Biochemist: The target is a DUF1735 domain-containing protein from Bacteroidales, possibly just one domain of it, and the binder is a 73-residue minibinder.

Target: MKKLLLFILSSFMLVSCSLQSEADMSPQISFYDITINGESTTGQSGILVEDTLRMTVALQGYYHELTELVIVSEDDFVEFSFDESFQSSDWFASEITTSGTRKFIFKSGIKTCVIPIQVVGIQKKQQAVELNFSLQSQSSAKGDYNPRKIDFAFTVSEQAEE

Starting binder: SDELDGMSLEELYQTFDQLKEEVKKNGFKRAQKLVLKLLVEFNKYAKTPEEDLKMYKKMIRALAKEIKEEKKQ

In silico complex, binder last:
């Protein structure tokens, strides 16, 4: 335990690249538990039409409350939804959804939110499909890091295999 | 664990985020689920800077232990 923790902390001193922004108290978005049809992947795999990609999105405001989440999906090519276990009314005061753009206003007091999502491929696309995430917090830091914006990209192909 | 007692809250946040990246990079399945559980618990229990600091120390210790266990595979 102590040797692993010490090693990780020492590596932080030596490998301090752009993994953390200089505005560390800005909100952060991370993706975990990525599967395709129940099989784990590292996240950059493509899917076939009718495959289901699942992942869990972790949203961190650190000591700041989260204020707004925007999720954009390309609904001509994928069907986006929250997992059935996620009760969005527990976390969001309001939601406005228009043509693949979903805007959520957080309830007061929320500093962290963990959202399991699912995406079903419905039509192949020559280029990668993207999910776009924009996360805003009460941080007063301005610039490229609040709102935090991250894209998750993958291909949707047809099952025309030999 | 004694290394954590001298850390600021910001340093603790950064340390946890580095552990999260290690978990993601290596595909540690149990550790990923632990990250998610700890983040949910943080939102529920940590209401003051002092509670944030105490909770993040616990989260770092738990995640580091799980990472060590999964590396032994």
């Amino acid at each position: 335990m102590k040797k692993l923790l010490l090693f990780i902390l020492s590596s932080f001193m030596l490998v301090s690249c752009s993994l953390q922004s200089e505005a560390d108290m800005s909100p952060q978005i991370s993706f975990y538990d990525i599967t395709i049809n129940g099989e784990s992947t590292t996240g950059q795999s493509g899917i076939l039409v009718e495959d289901t990609l699942r992942m869990t999105v972790a949203l961190q405001g650190y000591y700041h409350e989260l204020t707004e989440l925007v999720i954009v999906s390309e609904d001509d090519f994928v069907e986006f939804s929250f997992d059935e276990s996620f009760q969005s009314s527990d976390w969001f005061a309001s939601e406005i959804t228009t043509s693949g753009t979903r805007k959520f206003i957080f309830k007061s007091g929320i500093k962290t939110c963990v959202i399991p999502i699912q995406v079903v491929g419905i039509q192949k696309k020559q280029q990668a499909v993207e999910l776009n995430f924009s996360l805003q917090s009460q941080s007063s830091a301005k610039g490229d890091y609040n709102p935090r914006k991250i894209d998750f990209a993958f291909t949707v192909s047809e099952q025309a295999e030999e | 664990s004694d290394e954590l007692d001298g850390m600021s809250l910001e340093e603790l946040y950064q340390t946890f985020d580095q552990l999260k990246e290690e978990v993601k990079k290596n595909g540690f399945k149990r550790a990923q689920k632990l990250v998610l559980k700890l983040l949910v618990e943080f939102n529920k229990y940590a209401k003051t800077p002092e509670e944030d600091l105490k909770m993040y120390k616990k989260m770092i210790r738990a995640l580091a232990k799980e990472i060590k266990e999964e590396k032994k595979q």

Where do they meet?

Structural biologist: The binder's first helix lies against target M25, Y62 and Y63, and its second crosses strands bearing target Y32, T56, Q60, T112 and V114. The target's N-terminal helix also makes contact. Every structure and binding outcome here is computed, not measured.

Biochemist: With the starting binder as the reference, does D17W weaken binding?

Structural biologist: Yes, it is predicted to. Binder D17, in the first helix, packs against target Y62 and hydrogen-bonds to it. Tryptophan rests on target Q28 instead, apparently a poor trade.

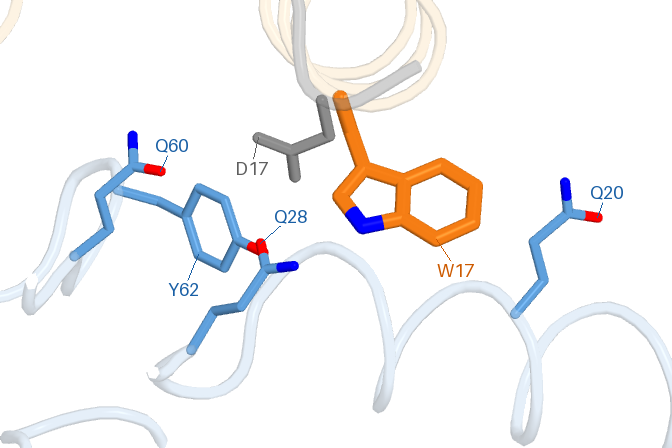
D17W is shown near target Q28, Q60 and Y62, with the old side chain gray, the new one orange and target residues blue. Each close-up shows one of several predicted models, with close polar atoms joined by dashes; the text follows the consensus of the predictions, so the two can differ.

Biochemist: What would you expect from Y13F?

Structural biologist: Stronger binding, probably. Either ring in this first-helix position packs against target M25, Y62 and Y63, so the hydroxyl seems dispensable here. Binder E10 exchanges its contact with target M25 for a backbone hydrogen bond to target Y63. This candidate becomes the reference.

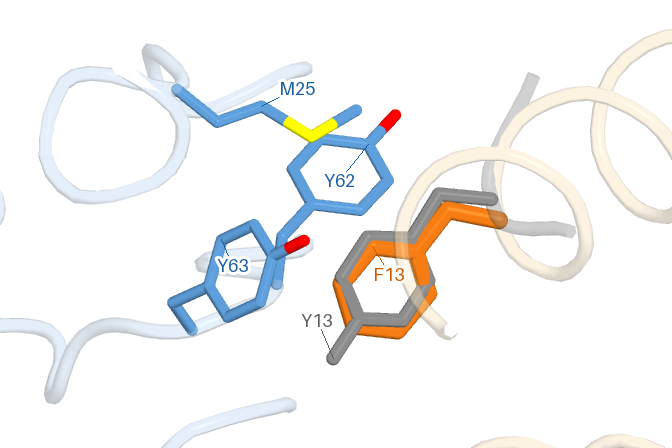
Y13F is shown with target M25, Y62 and Y63.

Biochemist: What is the expected affinity change for L36K?

Structural biologist: A large decrease. Binder L36, in the second helix, sits against target Y32, T56 and V114. With lysine, no reliable binding arrangement emerges, plausibly because a charge is costly to bury on that largely nonpolar patch.

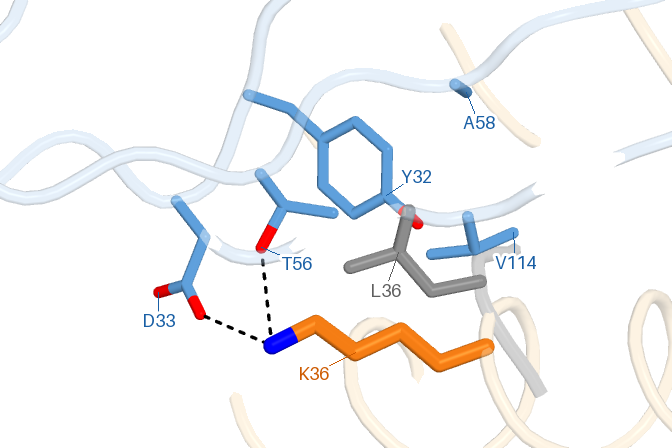
L36K is shown with target Y32, T56 and V114.

Biochemist: What might F13W+K29H+A46Q do to binding, if anything?

Structural biologist: Probably weaken it greatly. Tryptophan keeps the phenylalanine's partners, while binder positions 29 and 46 only graze the target before and after. Binder L9 and E10 lose their hold on target Y63. The larger ring may disturb them, but the edits cannot be separated.

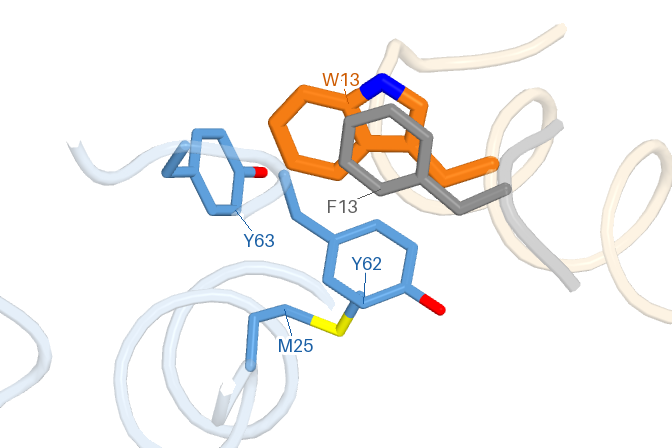
F13W is shown with target M25, Y62 and Y63.

Biochemist: Does D17Y weaken binding?

Structural biologist: Yes, severely, in the prediction. The hydrogen bond to target Y62 disappears, tyrosine only brushes target Q28 and Y62, and the binder shifts. Together with the tryptophan result, this suggests the spot suits a short polar side chain better than a ring.

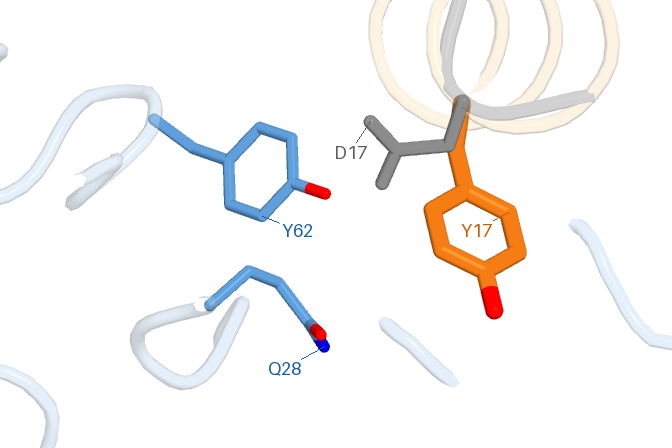
D17Y is shown with target Q28 and Y62, the old binder overlaid on the new pose.

Biochemist: What should we expect with L36G?

Structural biologist: Much weaker binding, likely, and the complex becomes uncertain. Glycine leaves nothing to pack against target Y32, T56 and V114, and may also loosen the binder's helix.

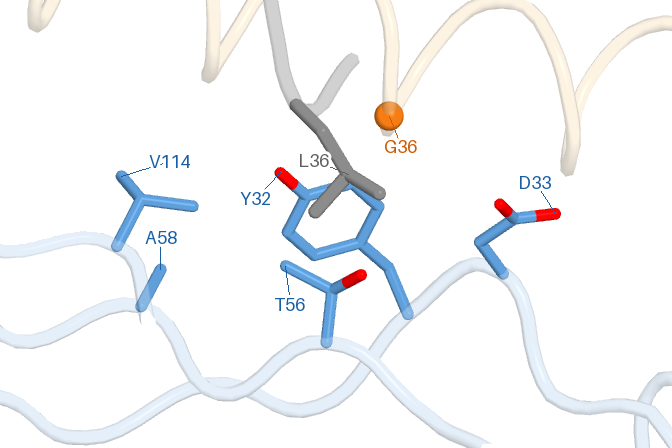
L36G is shown with target Y32, T56 and V114.

Biochemist: How is affinity expected to change with K24F?

Structural biologist: It drops sharply. Both side chains at this first-helix position only skim target F31 and Y32, so the ring gains nothing. Binder E10 loses its bond to target Y63, but the local contacts do not explain so large a drop.

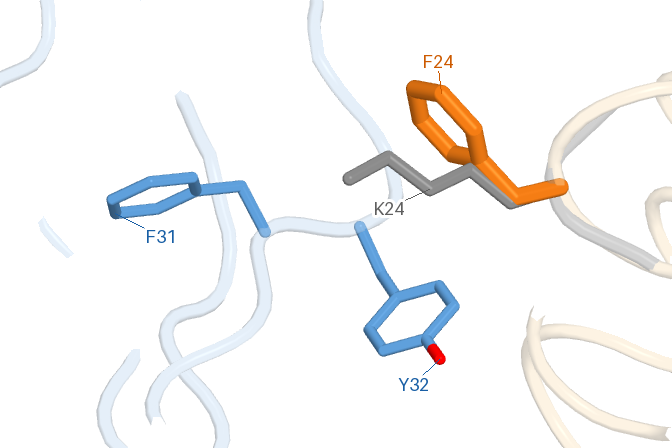
K24F is shown with target F31 and Y32, the old binder overlaid on the new pose.

Biochemist: What would F13H+V35G+A46V do?

Structural biologist: Probably weaken binding greatly, with no dependable placement on the target. Histidine puts a more polar ring by target M25, Y62 and Y63, and glycine removes the side chain that meets target Y32. Either could matter, and the loop edit at binder 46 is not excluded.

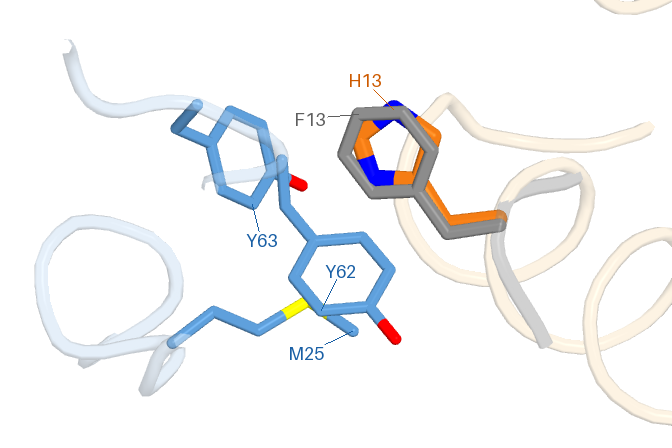
F13H is shown with target M25, Y62 and Y63, the variant overlaid on the earlier pose.

Biochemist: Does K24F+N26R+K71E weaken binding?

Structural biologist: Yes, the predicted loss is large. Binder F24 now packs against target Y32, while binder positions 26 and 71 still make no lasting contact. The binder moves, and its Q32 and K33 lose their hydrogen bond and salt bridge to target D33. The companion edits fail to rescue K24F.

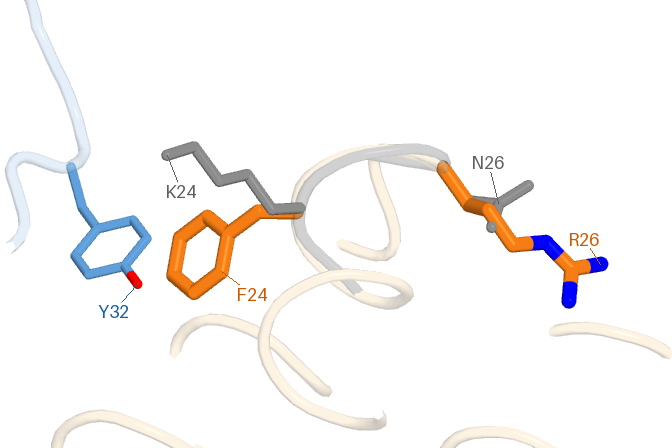
K24F and N26R are shown with target Y32, the old binder overlaid on the new pose.

Biochemist: What would you expect from L9F+D17Y+D52E?

Structural biologist: Far weaker binding, likely, with no convincing complex. In the reference, these binder positions pack on target Y63, hydrogen-bond to target Y62 and form a salt bridge with target K111, respectively. D17Y is damaging alone, so this says little about the others.

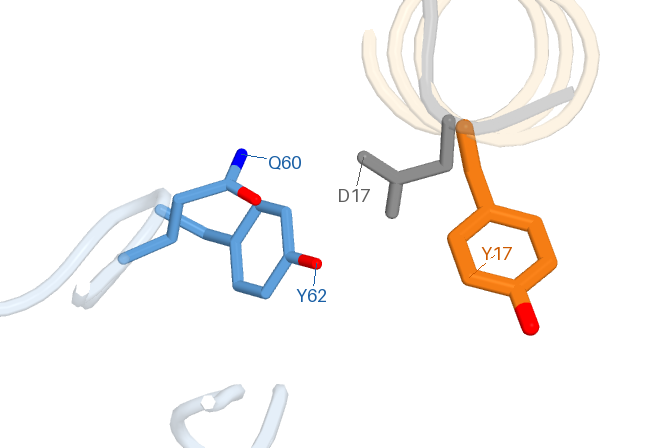
D17Y is shown with target Q60 and Y62, the variant overlaid on the earlier pose.

Biochemist: What is the expected affinity change for L9F+F13M+V35I?

Structural biologist: A decrease. Binder F9 still meets target Y63, and binder I35 still meets target Y32. The new methionine reaches target M25 and Y62 but not Y63, and binder E10 loses its bond there. A flexible chain may cover this patch less well than a ring, though no edit is isolated.

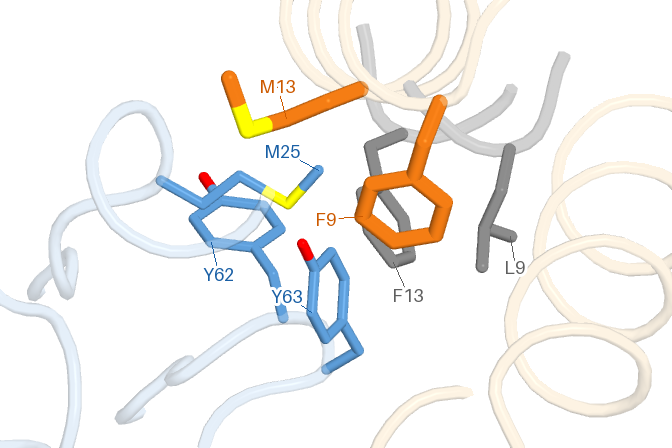
F13M and L9F are shown with target M25, Y62 and Y63.

Biochemist: What might L36Y do to binding?

Structural biologist: Probably weaken it greatly, as no trustworthy arrangement appears. Tyrosine may be too bulky for the space by target Y32, T56 and V114. With lysine and glycine also faring badly, the site seems to need both leucine's size and its nonpolar character.

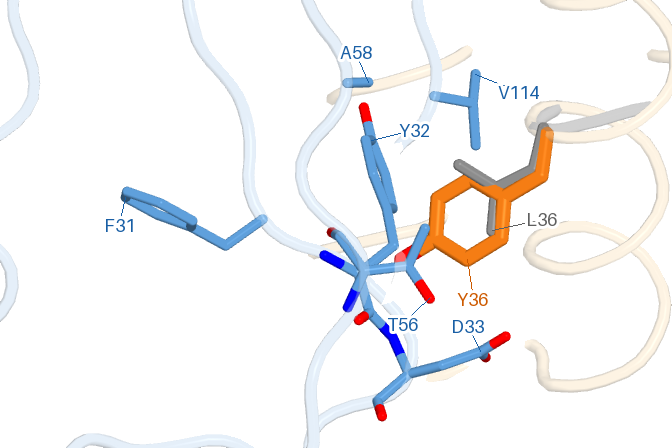
L36Y is shown with target Y32, T56 and V114, the variant overlaid on the earlier pose.

Biochemist: Does K20F weaken binding?

Structural biologist: Yes, by a wide predicted margin. Binder K20, in the first helix, lies against target Y32 and hydrogen-bonds to target Q60. Phenylalanine keeps the packing but cannot make that bond, and binder V35 comes off target Y32. New contacts at target T112 apparently do not compensate.

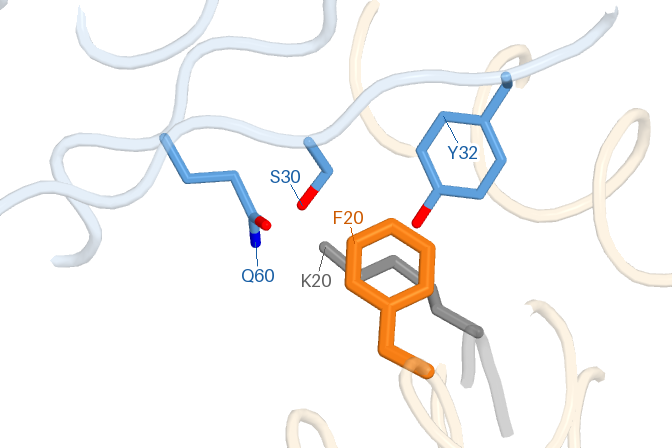
K20F is shown with target S30, Y32 and Q60.

Biochemist: What should we expect with F13R?

Structural biologist: Much weaker binding, likely. Arginine gains a salt bridge to target D24 and a hydrogen bond to target Y63, but leaves target M25, and binder E10 loses its backbone bond. Added polar contacts seem a poor substitute for an aromatic ring here.

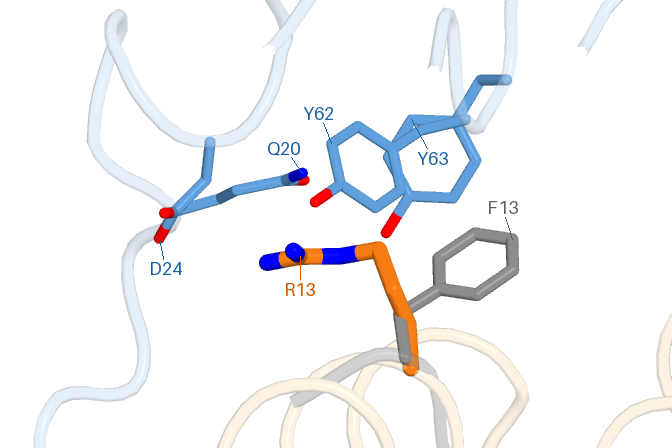
F13R is shown with target D24, Y62 and Y63, the old binder overlaid on the new pose.

Biochemist: How is affinity expected to change with F13L+N43R+D52E?

Structural biologist: It falls steeply, and the binder's position becomes uncertain. Binder N43, in the second helix, hydrogen-bonds to the backbone of target K111 and T112, a close fit that arginine may not reproduce. But the ring at binder 13 also goes, and the acid facing target K111 lengthens, so the cause is unresolved.

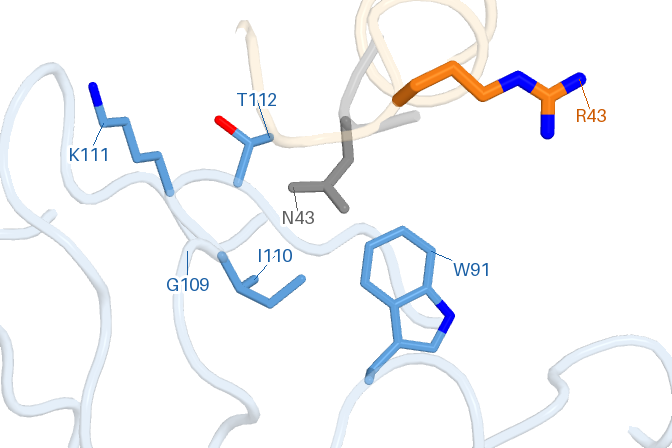
N43R is shown with target W91, K111 and T112.

Biochemist: What would L12A+F13Y+Y45K do?

Structural biologist: Probably strengthen binding. The restored tyrosine keeps the ring's packing and hydrogen-bonds to the backbone of target Y62. Binder positions 12 and 45 make no lasting target contact before or after, yet binder E3, T15 and N43 pick up target L6, L9 and W91, respectively. Since tyrosine trails phenylalanine in the starting background, the other edits may help indirectly, perhaps through how the helices settle. This candidate is the new reference.

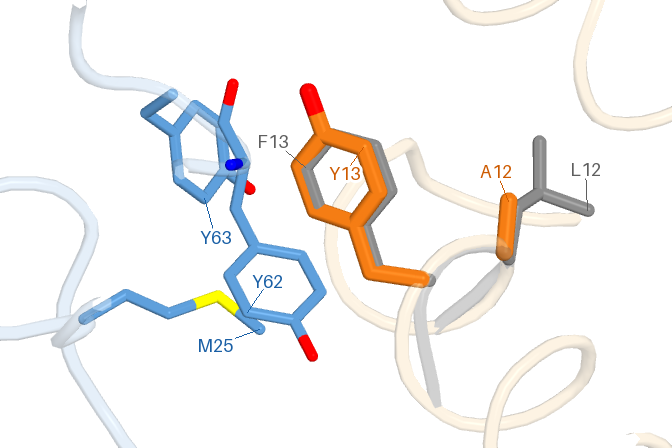
F13Y and L12A are shown with target M25, Y62 and Y63, the old binder overlaid on the new pose.

Biochemist: Does F42N+M55Y+A64E weaken binding?

Structural biologist: Yes, according to the prediction. Binder positions 42 and 64 lose faint contacts with target T112 and L5, while binder 55 stays out of contact. The binder shifts, parting its Q18 from target F12 and its D17 from target Q60. Altered packing within the binder could be responsible.

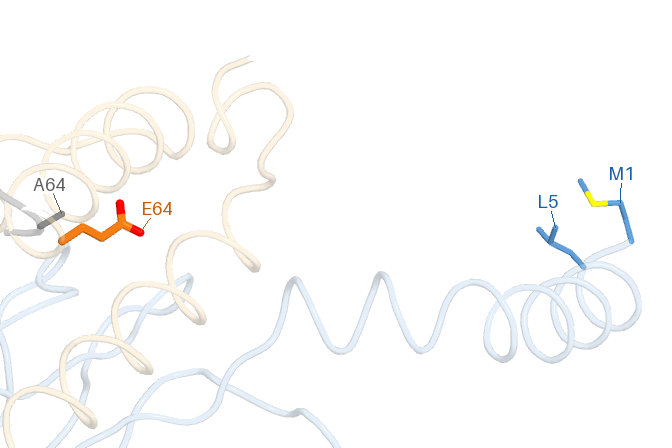
A64E is shown with target M1 and L5.

Biochemist: What would you expect from Y13V+Q18K+F42H?

Structural biologist: Far weaker binding, likely. Valine touches only target Y62, giving up M25, Y63 and the hydrogen bond, and lysine leaves target F12. Histidine gains a bond to target T112, but the binder shifts. Lost first-helix packing is a plausible cause, though no single edit can be blamed.

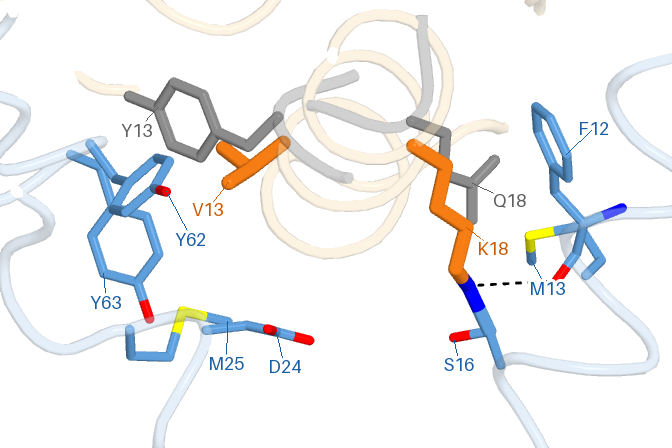
Y13V and Q18K are shown with target F12, M25, Y62 and Y63.

Biochemist: What is the expected affinity change for F16T?

Structural biologist: A large decrease. Neither side chain holds a steady contact with the target, yet binder E3, T15 and D17 lose their links to target L6, L9 and Q60. The phenylalanine may support the first helix from within the binder.

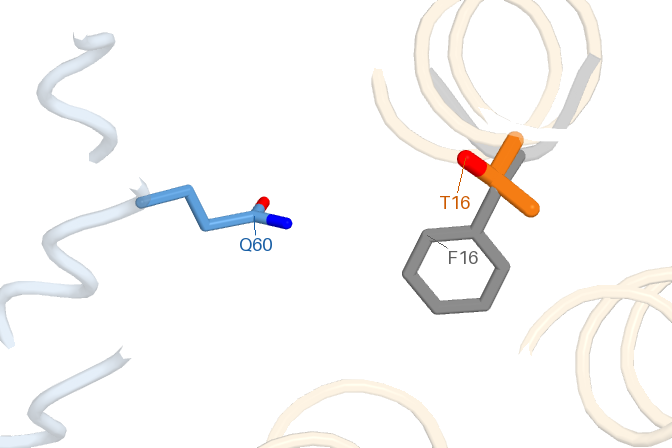
F16T is shown with target Q60.

Biochemist: Which design comes out best overall?

Structural biologist: The L12A+F13Y+Y45K candidate, predicted to bind far better than the start, with a confidently modelled interface. Because position 13 returns to tyrosine, the net change is just L12A+Y45K, whose separate contributions are unknown.

Final binder: SDELDGMSLEEAYQTFDQLKEEVKKNGFKRAQKLVLKLLVEFNKKAKTPEEDLKMYKKMIRALAKEIKEEKKQ

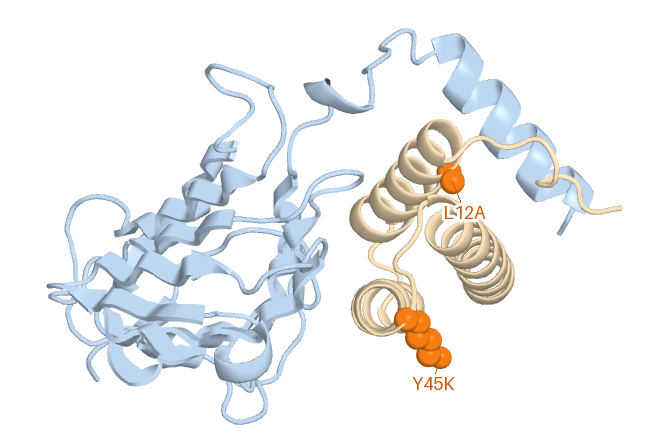
The final complex has the target in pale blue, the binder in pale orange and side chains differing from the start as orange spheres.

Biochemist: So what does this target want from a binder?

Structural biologist: The predictions favor tyrosine or phenylalanine at binder 13 against target M25, Y62 and Y63, and leucine at binder 36 against target Y32, T56 and V114. They favor hydrogen-bonding side chains at binder 17 and 20, with aspartate and lysine serving target Y62 and Q60. The best design also keeps binder N43 on the target backbone and salt bridges from binder K33 and D52 to target D33 and K111, though none is tested alone.

Away from direct contact, they favor keeping binder F16 and pairing alanine at 12 with lysine at 45. They argue against the aromatic replacements tried at binder 17, 20 and 24, arginine at 13, and charge, extra bulk or a missing side chain at 36.